# A minibinder on the helical face of a Roseobacter phosphopantetheine-binding protein

The binder covered a largely helical face of this Roseobacter phosphopantetheine-binding protein, where exposed leucines and a shallow hydrophobic pocket lay beside a rim of glutamates. The 75-residue starting design met this surface with its helices 1 and 3.

Target sequence: MNHAHPAERSSDHLVDTAVARVCASVGLAPVKSNDTSLADHGLPSLQMAHLVLTLEELIGAEFTEDELALAHWRSPARIKAMLAQRMPPAALSDPHEENDPKGF

Starting binder: MSRKEEVYREALELFTKIFKANKGNISIEELEKEFKEFFREKLGEELSEEDINKITGEFVSKALKYLKIFLKANA

Folding the sequences together gives this model.
Amino acid sequence: MNHAHPAERSSDHLVDTAVARVCASVGLAPVKSNDTSLADHGLPSLQMAHLVLTLEELIGAEFTEDELALAHWRSPARIKAMLAQRMPPAALSDPHEENDPKGF
Amino acid sequence: MSRKEEVYREALELFTKIFKANKGNISIEELEKEFKEFFREKLGEELSEEDINKITGEFVSKALKYLKIFLKANA
Repeated sequence: MNHAHPAERSSDHLVDTAVARVCASVGLAPVKSNDTSLADHGLPSLQMAHLVLTLEELIGAEFTEDELALAHWRSPARIKAMLAQRMPPAALSDPHEENDPKGF
Repeated sequence: MSRKEEVYREALELFTKIFKANKGNISIEELEKEFKEFFREKLGEELSEEDINKITGEFVSKALKYLKIFLKANA
């Protein structure tokens, strides 16, 4: 199933890392499903800002205003989908010289 | 991980600690003072005072910008 079998992407692991770090910082249980609403899980606004900043550092790039739209940040699945559109797999040919972080 | 990347990660952790400790009641000026001292301590041998001020302003401005996005969503 293509929707249940995305190639393992390094950006997915970065999202999981960032979400886990931020949840731990406030004593919340780990998020176990990509479809979990982060707001319903209990992440406060400060930790959501921390999540965005953490993920920017992990990917080595700043998010655009469109990427900061709240709909993208509702769940790990939404964040992963947004990142996949921005950061295609490193195995594809890439003209680079666009301030990309070192590959995924 | 480069030293600058490690310092940035530490800055993010400091930001959440300071903001939590003050319960969100801290001015931009006080945040800039704290982060200027932090960046000076971590990078002062590598960067001029002018560069420290620049990084400080850029970091604090961005962190507050993102925080405001999520705070307004909850208001």

All structures and effects here were computed rather than measured, by comparing how a prediction model rated the interfaces. Each mutant was built from, and judged against, the best binder so far, called the working design. Mutations always refer to the binder.

## Binder helix 1 and the edges of the site

The first mutant was T16→V/L71→E. T16 had only grazed target L46, Q47 and H50, while L71 had rested on target S45. Predicted binding improved, and both mutations were kept. V16 packed against target L46 and H50, and E71 hardly reached S45. Replacing a hydroxyl with a methyl plausibly suited the leucine surface, though the two effects were not separated.

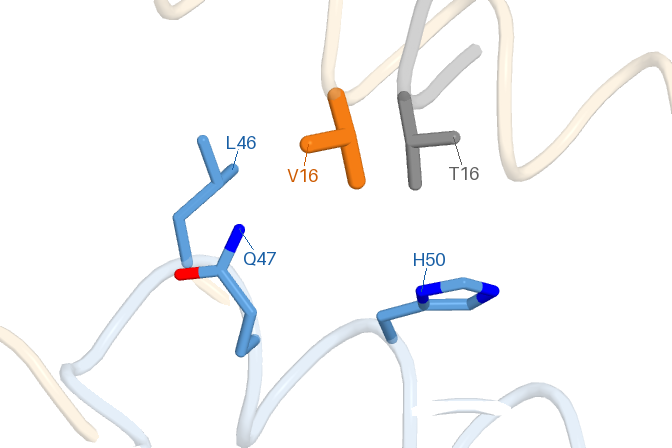
T16→V beside target L46, Q47 and H50, with the old side chain gray, the new one orange and target residues blue. These views use one predicted model apiece and draw its polar contacts as dashes; the text follows the consensus of the predictions, so the two can differ.

E13→R/K62→P changed a residue that skimmed target H50 and a lysine that lay on target L53 and formed salt bridges with E56 and E62. Computed binding went down sharply, and the model could not place the binder with confidence. Proline probably disturbed helix 3 as well as removing the charge, but R13 may have contributed.

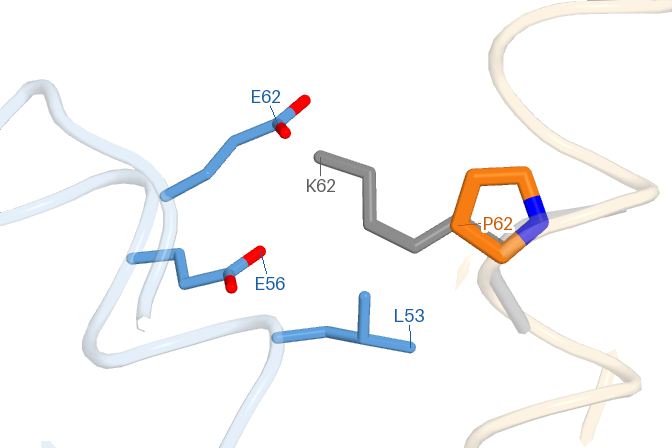
K62→P laid onto the earlier design's pose, with target L53, E56 and E62.

L12→I altered a leucine nestled against target H50, L53 and T54. This was predicted to strengthen binding, and it joined the working design. I12 kept H50 and L53 but lost T54, so added contact was not the explanation. The β-branched shape may simply have fitted better.

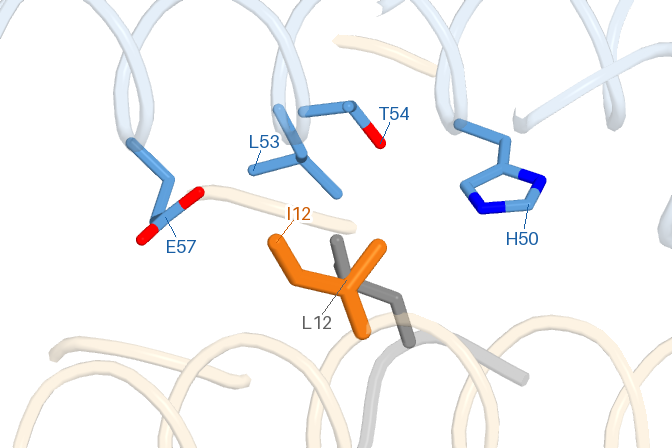
L12→I with target H50, L53, T54 and E57.

In R9→E/A73→Y, the arginine had been close to the like-charged target R21, and the alanine had touched target L70. The mutant was less likely to bind, by the model. E9 made a salt bridge with R21, and Y73 still packed on L70. Those contacts did not account for the loss, although tyrosine may have been too bulky there.

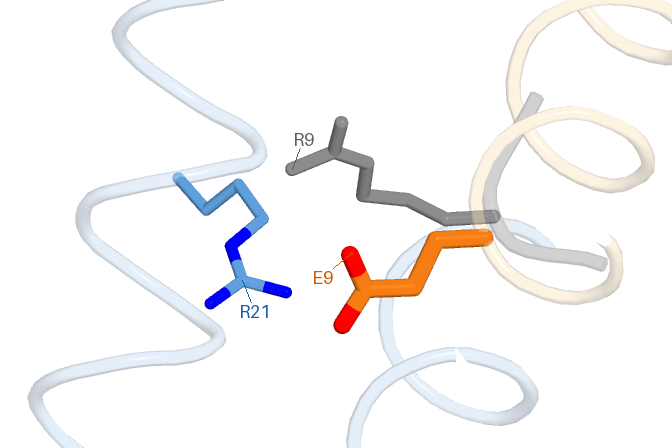
R9→E next to target R21.

## Target L46 and the pocket beside W73

F15→L/F70→W replaced two phenylalanines. F15 had leaned on target L46, while F70 had filled the pocket of target S45, M48, A49, V52, L70 and W73 and made a backbone hydrogen bond to S45. Predicted binding was greatly reduced. L15 had no stable target contact, and W70 touched the same pocket residues without the hydrogen bond. Binder L67 also shifted from target S45 to A49. The leucine may have been too short, the indole too large, or both.

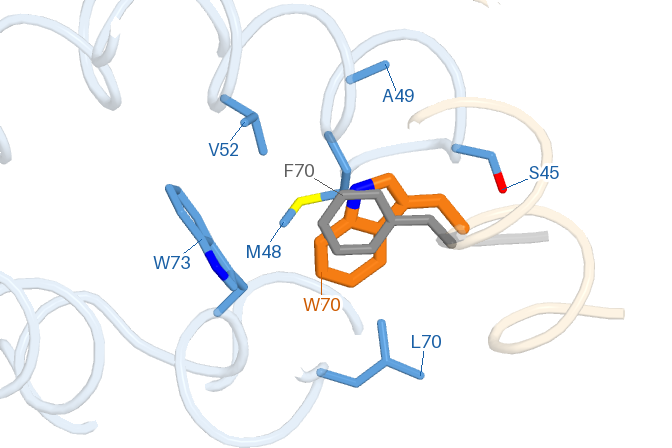
F70→W among target S45, M48, A49, V52, L70 and W73.

Next came F19→Q/K20→S. F19 had packed on target L46, and K20 by then only brushed target V26, L46 and Q47. Computed binding went up, so the pair was carried forward. Q19 still lay against L46, and S20 barely reached it. The contacts gave no clear reason for the gain, but this edge evidently did not require an aromatic ring.

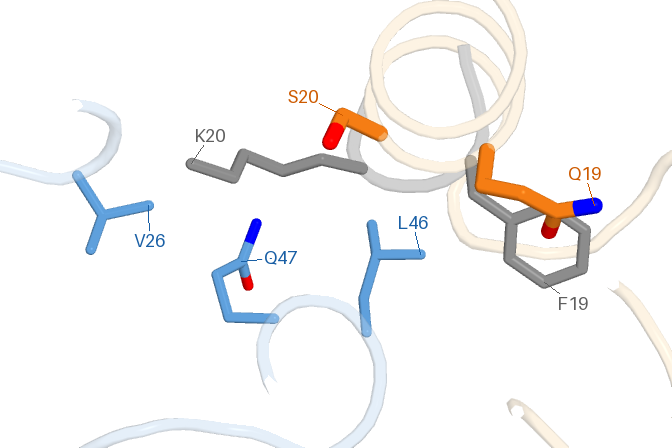
F19→Q and K20→S near target V26, L46 and Q47.

V16→F/I69→E took away a valine seated on target L46 and H50 and an isoleucine covering target L68 and L70. The model predicted much weaker binding. F16 reached further, adding target A49 and L53, but E69 made no lasting contact. Binder E13 gained a hydrogen bond to target H50, while binder F15, Y66 and L67 each lost a packing partner. The ring may have crowded its neighbours, and glutamate was a poor chemical match for two leucines.

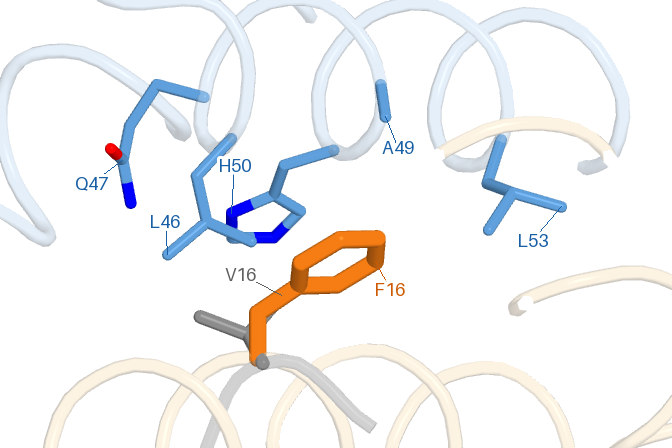
V16→F with target L46, Q47, A49, H50 and L53.

Y66→P/I69→V changed that isoleucine again, along with a tyrosine that spanned target A49, V52, L53, E56 and L68 and hydrogen-bonded to E56. The pair was predicted to impair binding. P66 retained only A49, V52 and L53, and V69 only L70. The salt bridges from binder K62 to target E62 and from binder K65 to target E65 also disappeared. Shorter side chains and a proline within the helix probably loosened this stretch.

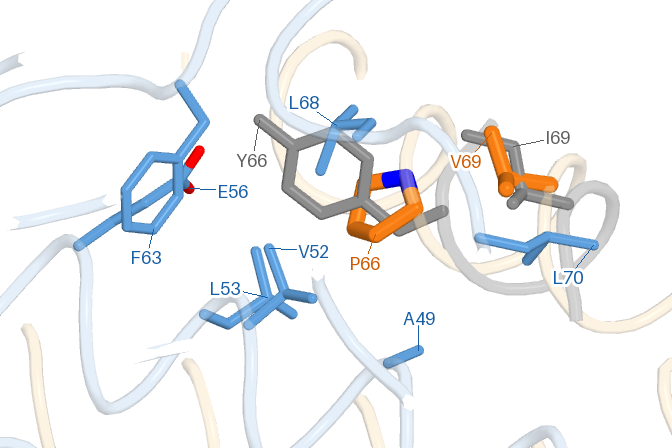
Y66→P and I69→V facing target A49, V52, L53, E56, L68 and L70.

Q19→F/F70→K restored the original residue where glutamine had touched target L46, and swapped the pocket-filling ring for lysine. Predicted binding fell steeply. F19 packed on L46 as before, but K70 touched only target S45, and binder N74 lost its hydrogen bond to that serine. A charged side chain abandoning a nonpolar pocket was the likelier cause, though the reversion could have added to it.

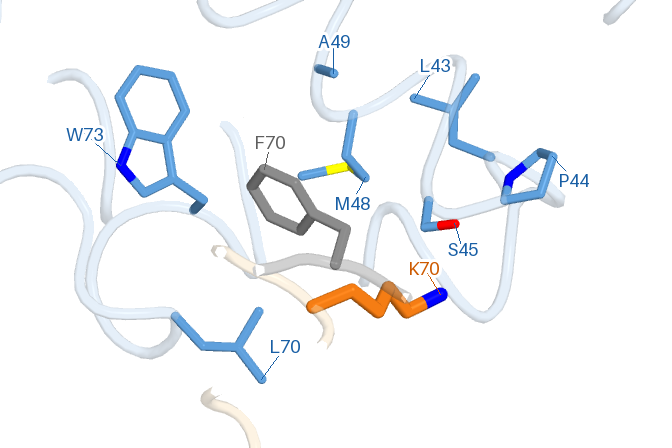
F70→K with target S45, M48, A49, L70 and W73.

I12→F stood alone, at a position whose only firm contact by then was target L53. The mutant was far less likely to bind, by the model. F12 touched both H50 and L53, so reaching more residues again failed to mean a better fit. Given the results with leucine and isoleucine, this site appeared to favor a compact aliphatic side chain.

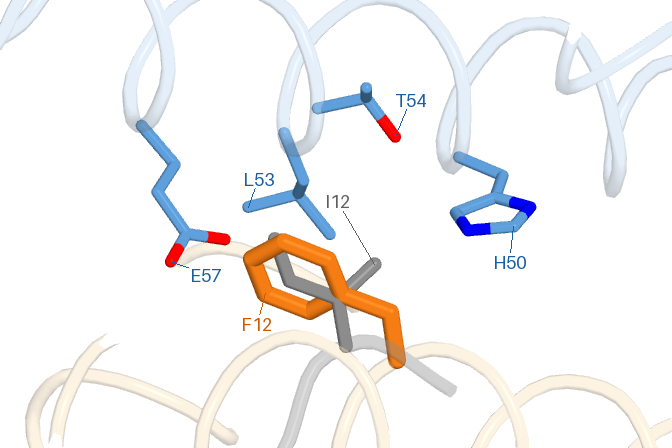
I12→F beside target H50, L53, T54 and E57.

F15→W/F70→Y enlarged both the ring on target L46 and the ring in the pocket. Predicted binding was essentially unchanged, and the working design stayed as it was. W15 extended to target A49 and L53. Y70 hydrogen-bonded to the backbone of target L68, but gave up A49, W73 and the backbone bond to S45. Binder I69 also left target L70, and binder N74 lost its bond to S45. Gains and losses may have cancelled.

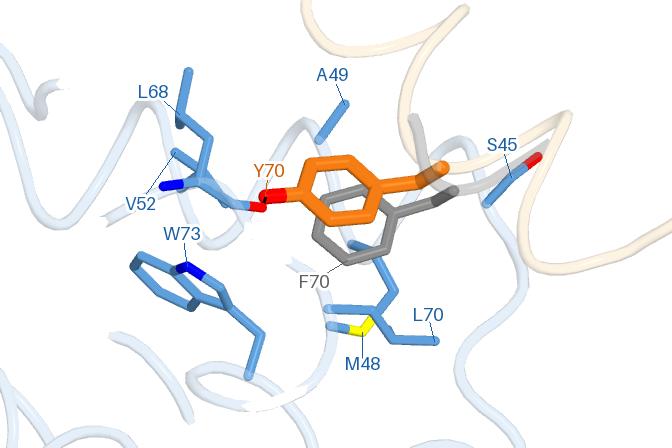
F70→Y among target S45, M48, A49, V52, L68, L70 and W73.

## The acidic rim and the target's S45 corner

Y8→E/D51→E involved a tyrosine lying on target E57 and an aspartate with no regular target contact. The change was predicted to improve binding, and both mutations entered the working design. E8 stayed against E57, and E51 remained away from the target. The contacts left this gain unexplained, especially as it put two acids side by side.

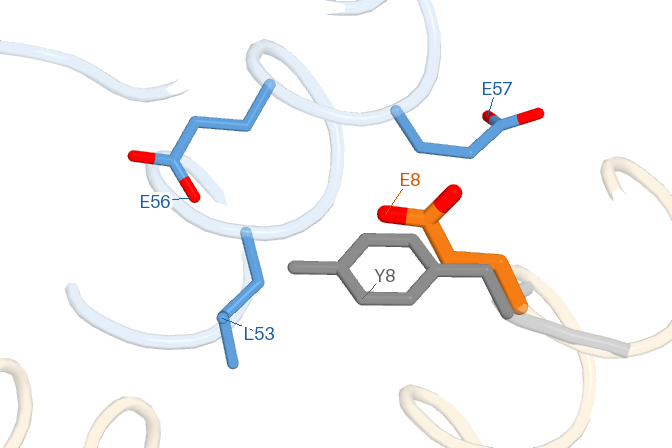
Y8→E near target L53, E56 and E57.

E8→L/L67→M replaced that new glutamate on target E57 and a leucine touching target S45 and L46. Computed binding went down. L8 still met E57, but M67 held only L46, and the hydrogen bonds to S45 from binder N74 and the binder F70 backbone both vanished. Leucine at 67 may have helped hold this end of the helix in place.

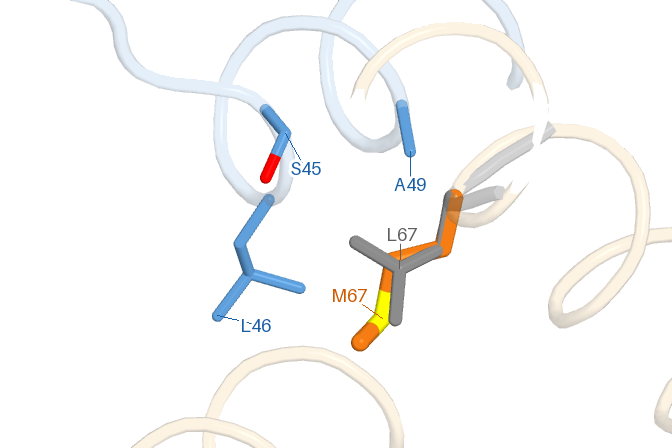
L67→M with target S45, L46 and A49.

L67→N changed the same leucine, on target S45 and L46, by itself. Predicted binding was reduced. N67 likewise kept only L46, and the same two hydrogen bonds were lost. Since a flexible hydrophobe and a small amide gave the same pattern, leucine's branched shape seemed to matter here.

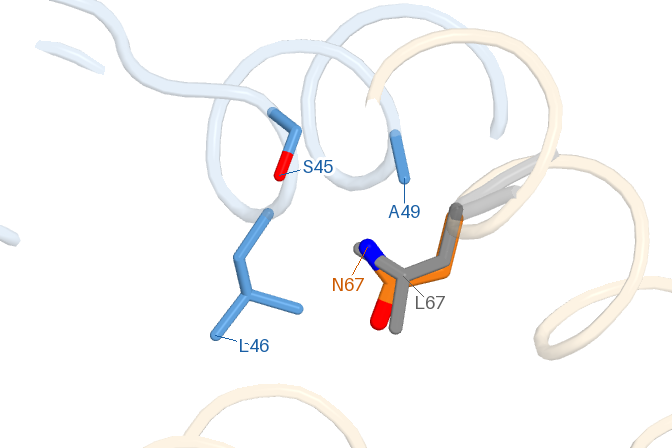
L67→N with target S45, L46 and A49.

## The central leucines and their polar neighbours

R9→E/V16→S combined an arginine that now scarcely reached target R21 and E57 with the valine on target L46 and H50. These mutations were predicted to weaken binding considerably. E9 again paired with R21, but also sat near the like-charged E57. S16 packed on and hydrogen-bonded to H50 while losing L46. The new polar bonds apparently could not offset the lost hydrophobic contact, the repulsion, or both.

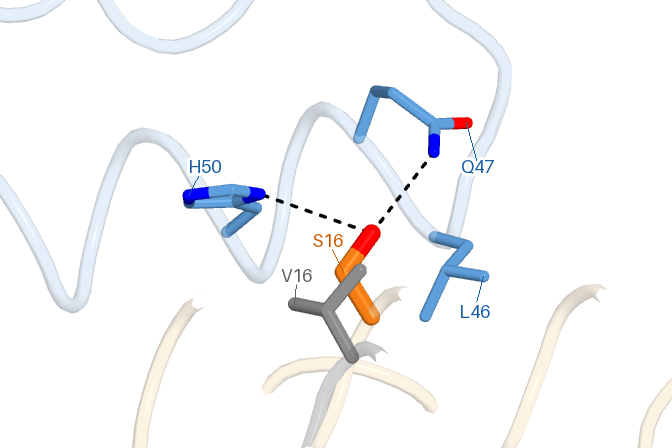
V16→S beside target L46, Q47 and H50.

F70→L isolated the residue that sat among target S45, M48, A49, V52, L70 and W73. The mutant was less likely to bind, by the model. L70 of the binder reached only target M48 and A49 and lacked the backbone bond to S45. Binder Y66 also lost target A49, and binder I69 lost target L70. Hydrophobicity alone seemed insufficient without a ring's breadth to fill the pocket.

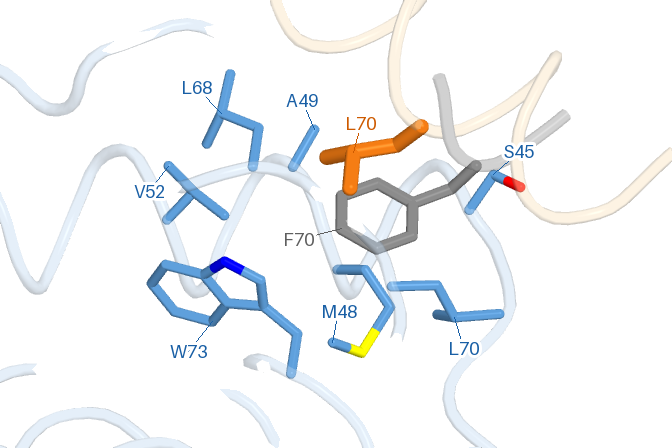
F70→L among target S45, M48, A49, V52, L70 and W73.

S20→V/E71→L changed two residues with only glancing contacts, to target L46 and S45 respectively. Computed binding stayed about level, and neither mutation was kept. V20 remained marginal, while L71 regained its packing on S45. Both positions looked tolerant, which suggested that V16 had supplied the first mutant's gain.

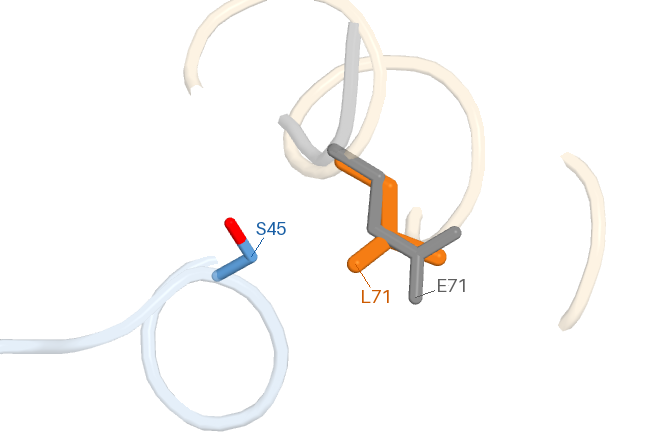
E71→L next to target S45.

V16→F/K62→R revisited the valine on target L46 and H50 and the lysine that lay on target L53 and bridged to E56 and E62. Predicted binding dropped substantially. R62 preserved those contacts and added packing on E62. F16 again spread to target A49 and L53, and binder L67 slid from target S45 to A49. Since both F16 mutants fared poorly, crowding by that ring was the main suspect, although it was never tested alone.

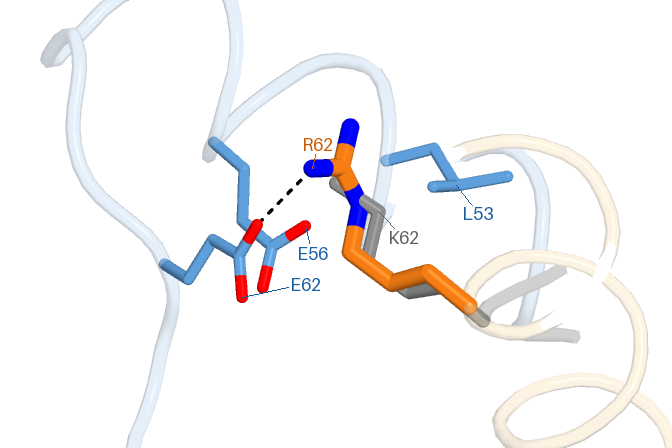
K62→R with target L53, E56 and E62.

## The whole interface

The best design carried Y8→E/L12→I/T16→V/F19→Q/K20→S/D51→E/L71→E. Its predicted binding was greatly improved over the start, and its interface was modelled with confidence.

Final binder: MSRKEEVEREAIELFVKIQSANKGNISIEELEKEFKEFFREKLGEELSEEEINKITGEFVSKALKYLKIFEKANA

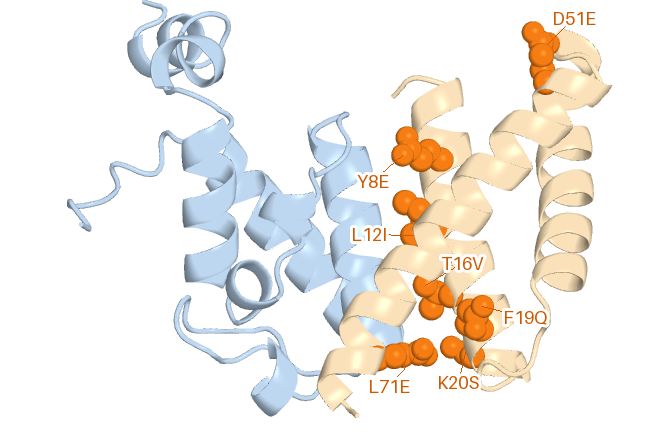
The final complex, with the target pale blue, the binder pale orange and side chains that differ from the start as orange spheres.

The predictions favored an interface anchored by binder helix 3. Position 70 wanted a phenylalanine-sized ring in the pocket beside target W73, with tyrosine tolerated in the company of W15. Binder L67 appeared to support the hydrogen bonds to target S45 from binder F70 and N74. The better designs also kept binder Y66 across target V52, L53 and E56, a hydrophobic I69 on the target's leucines, and binder K62 and K65 against its glutamates.

On helix 1, the model preferred compact, β-branched hydrophobes, with I12 on target L53 and V16 on target L46 and H50, beside an aromatic residue at 15. Peripheral positions 8, 19, 20 and 71 accepted polar side chains.

The predictions argued against phenylalanine at 12 and against shrinking F70 or replacing L67. With less certainty, because the mutations came in pairs, they also disfavored phenylalanine or serine at 16, proline in helix 3, charge at 69 or 70, and glutamate at 9 despite its salt bridge.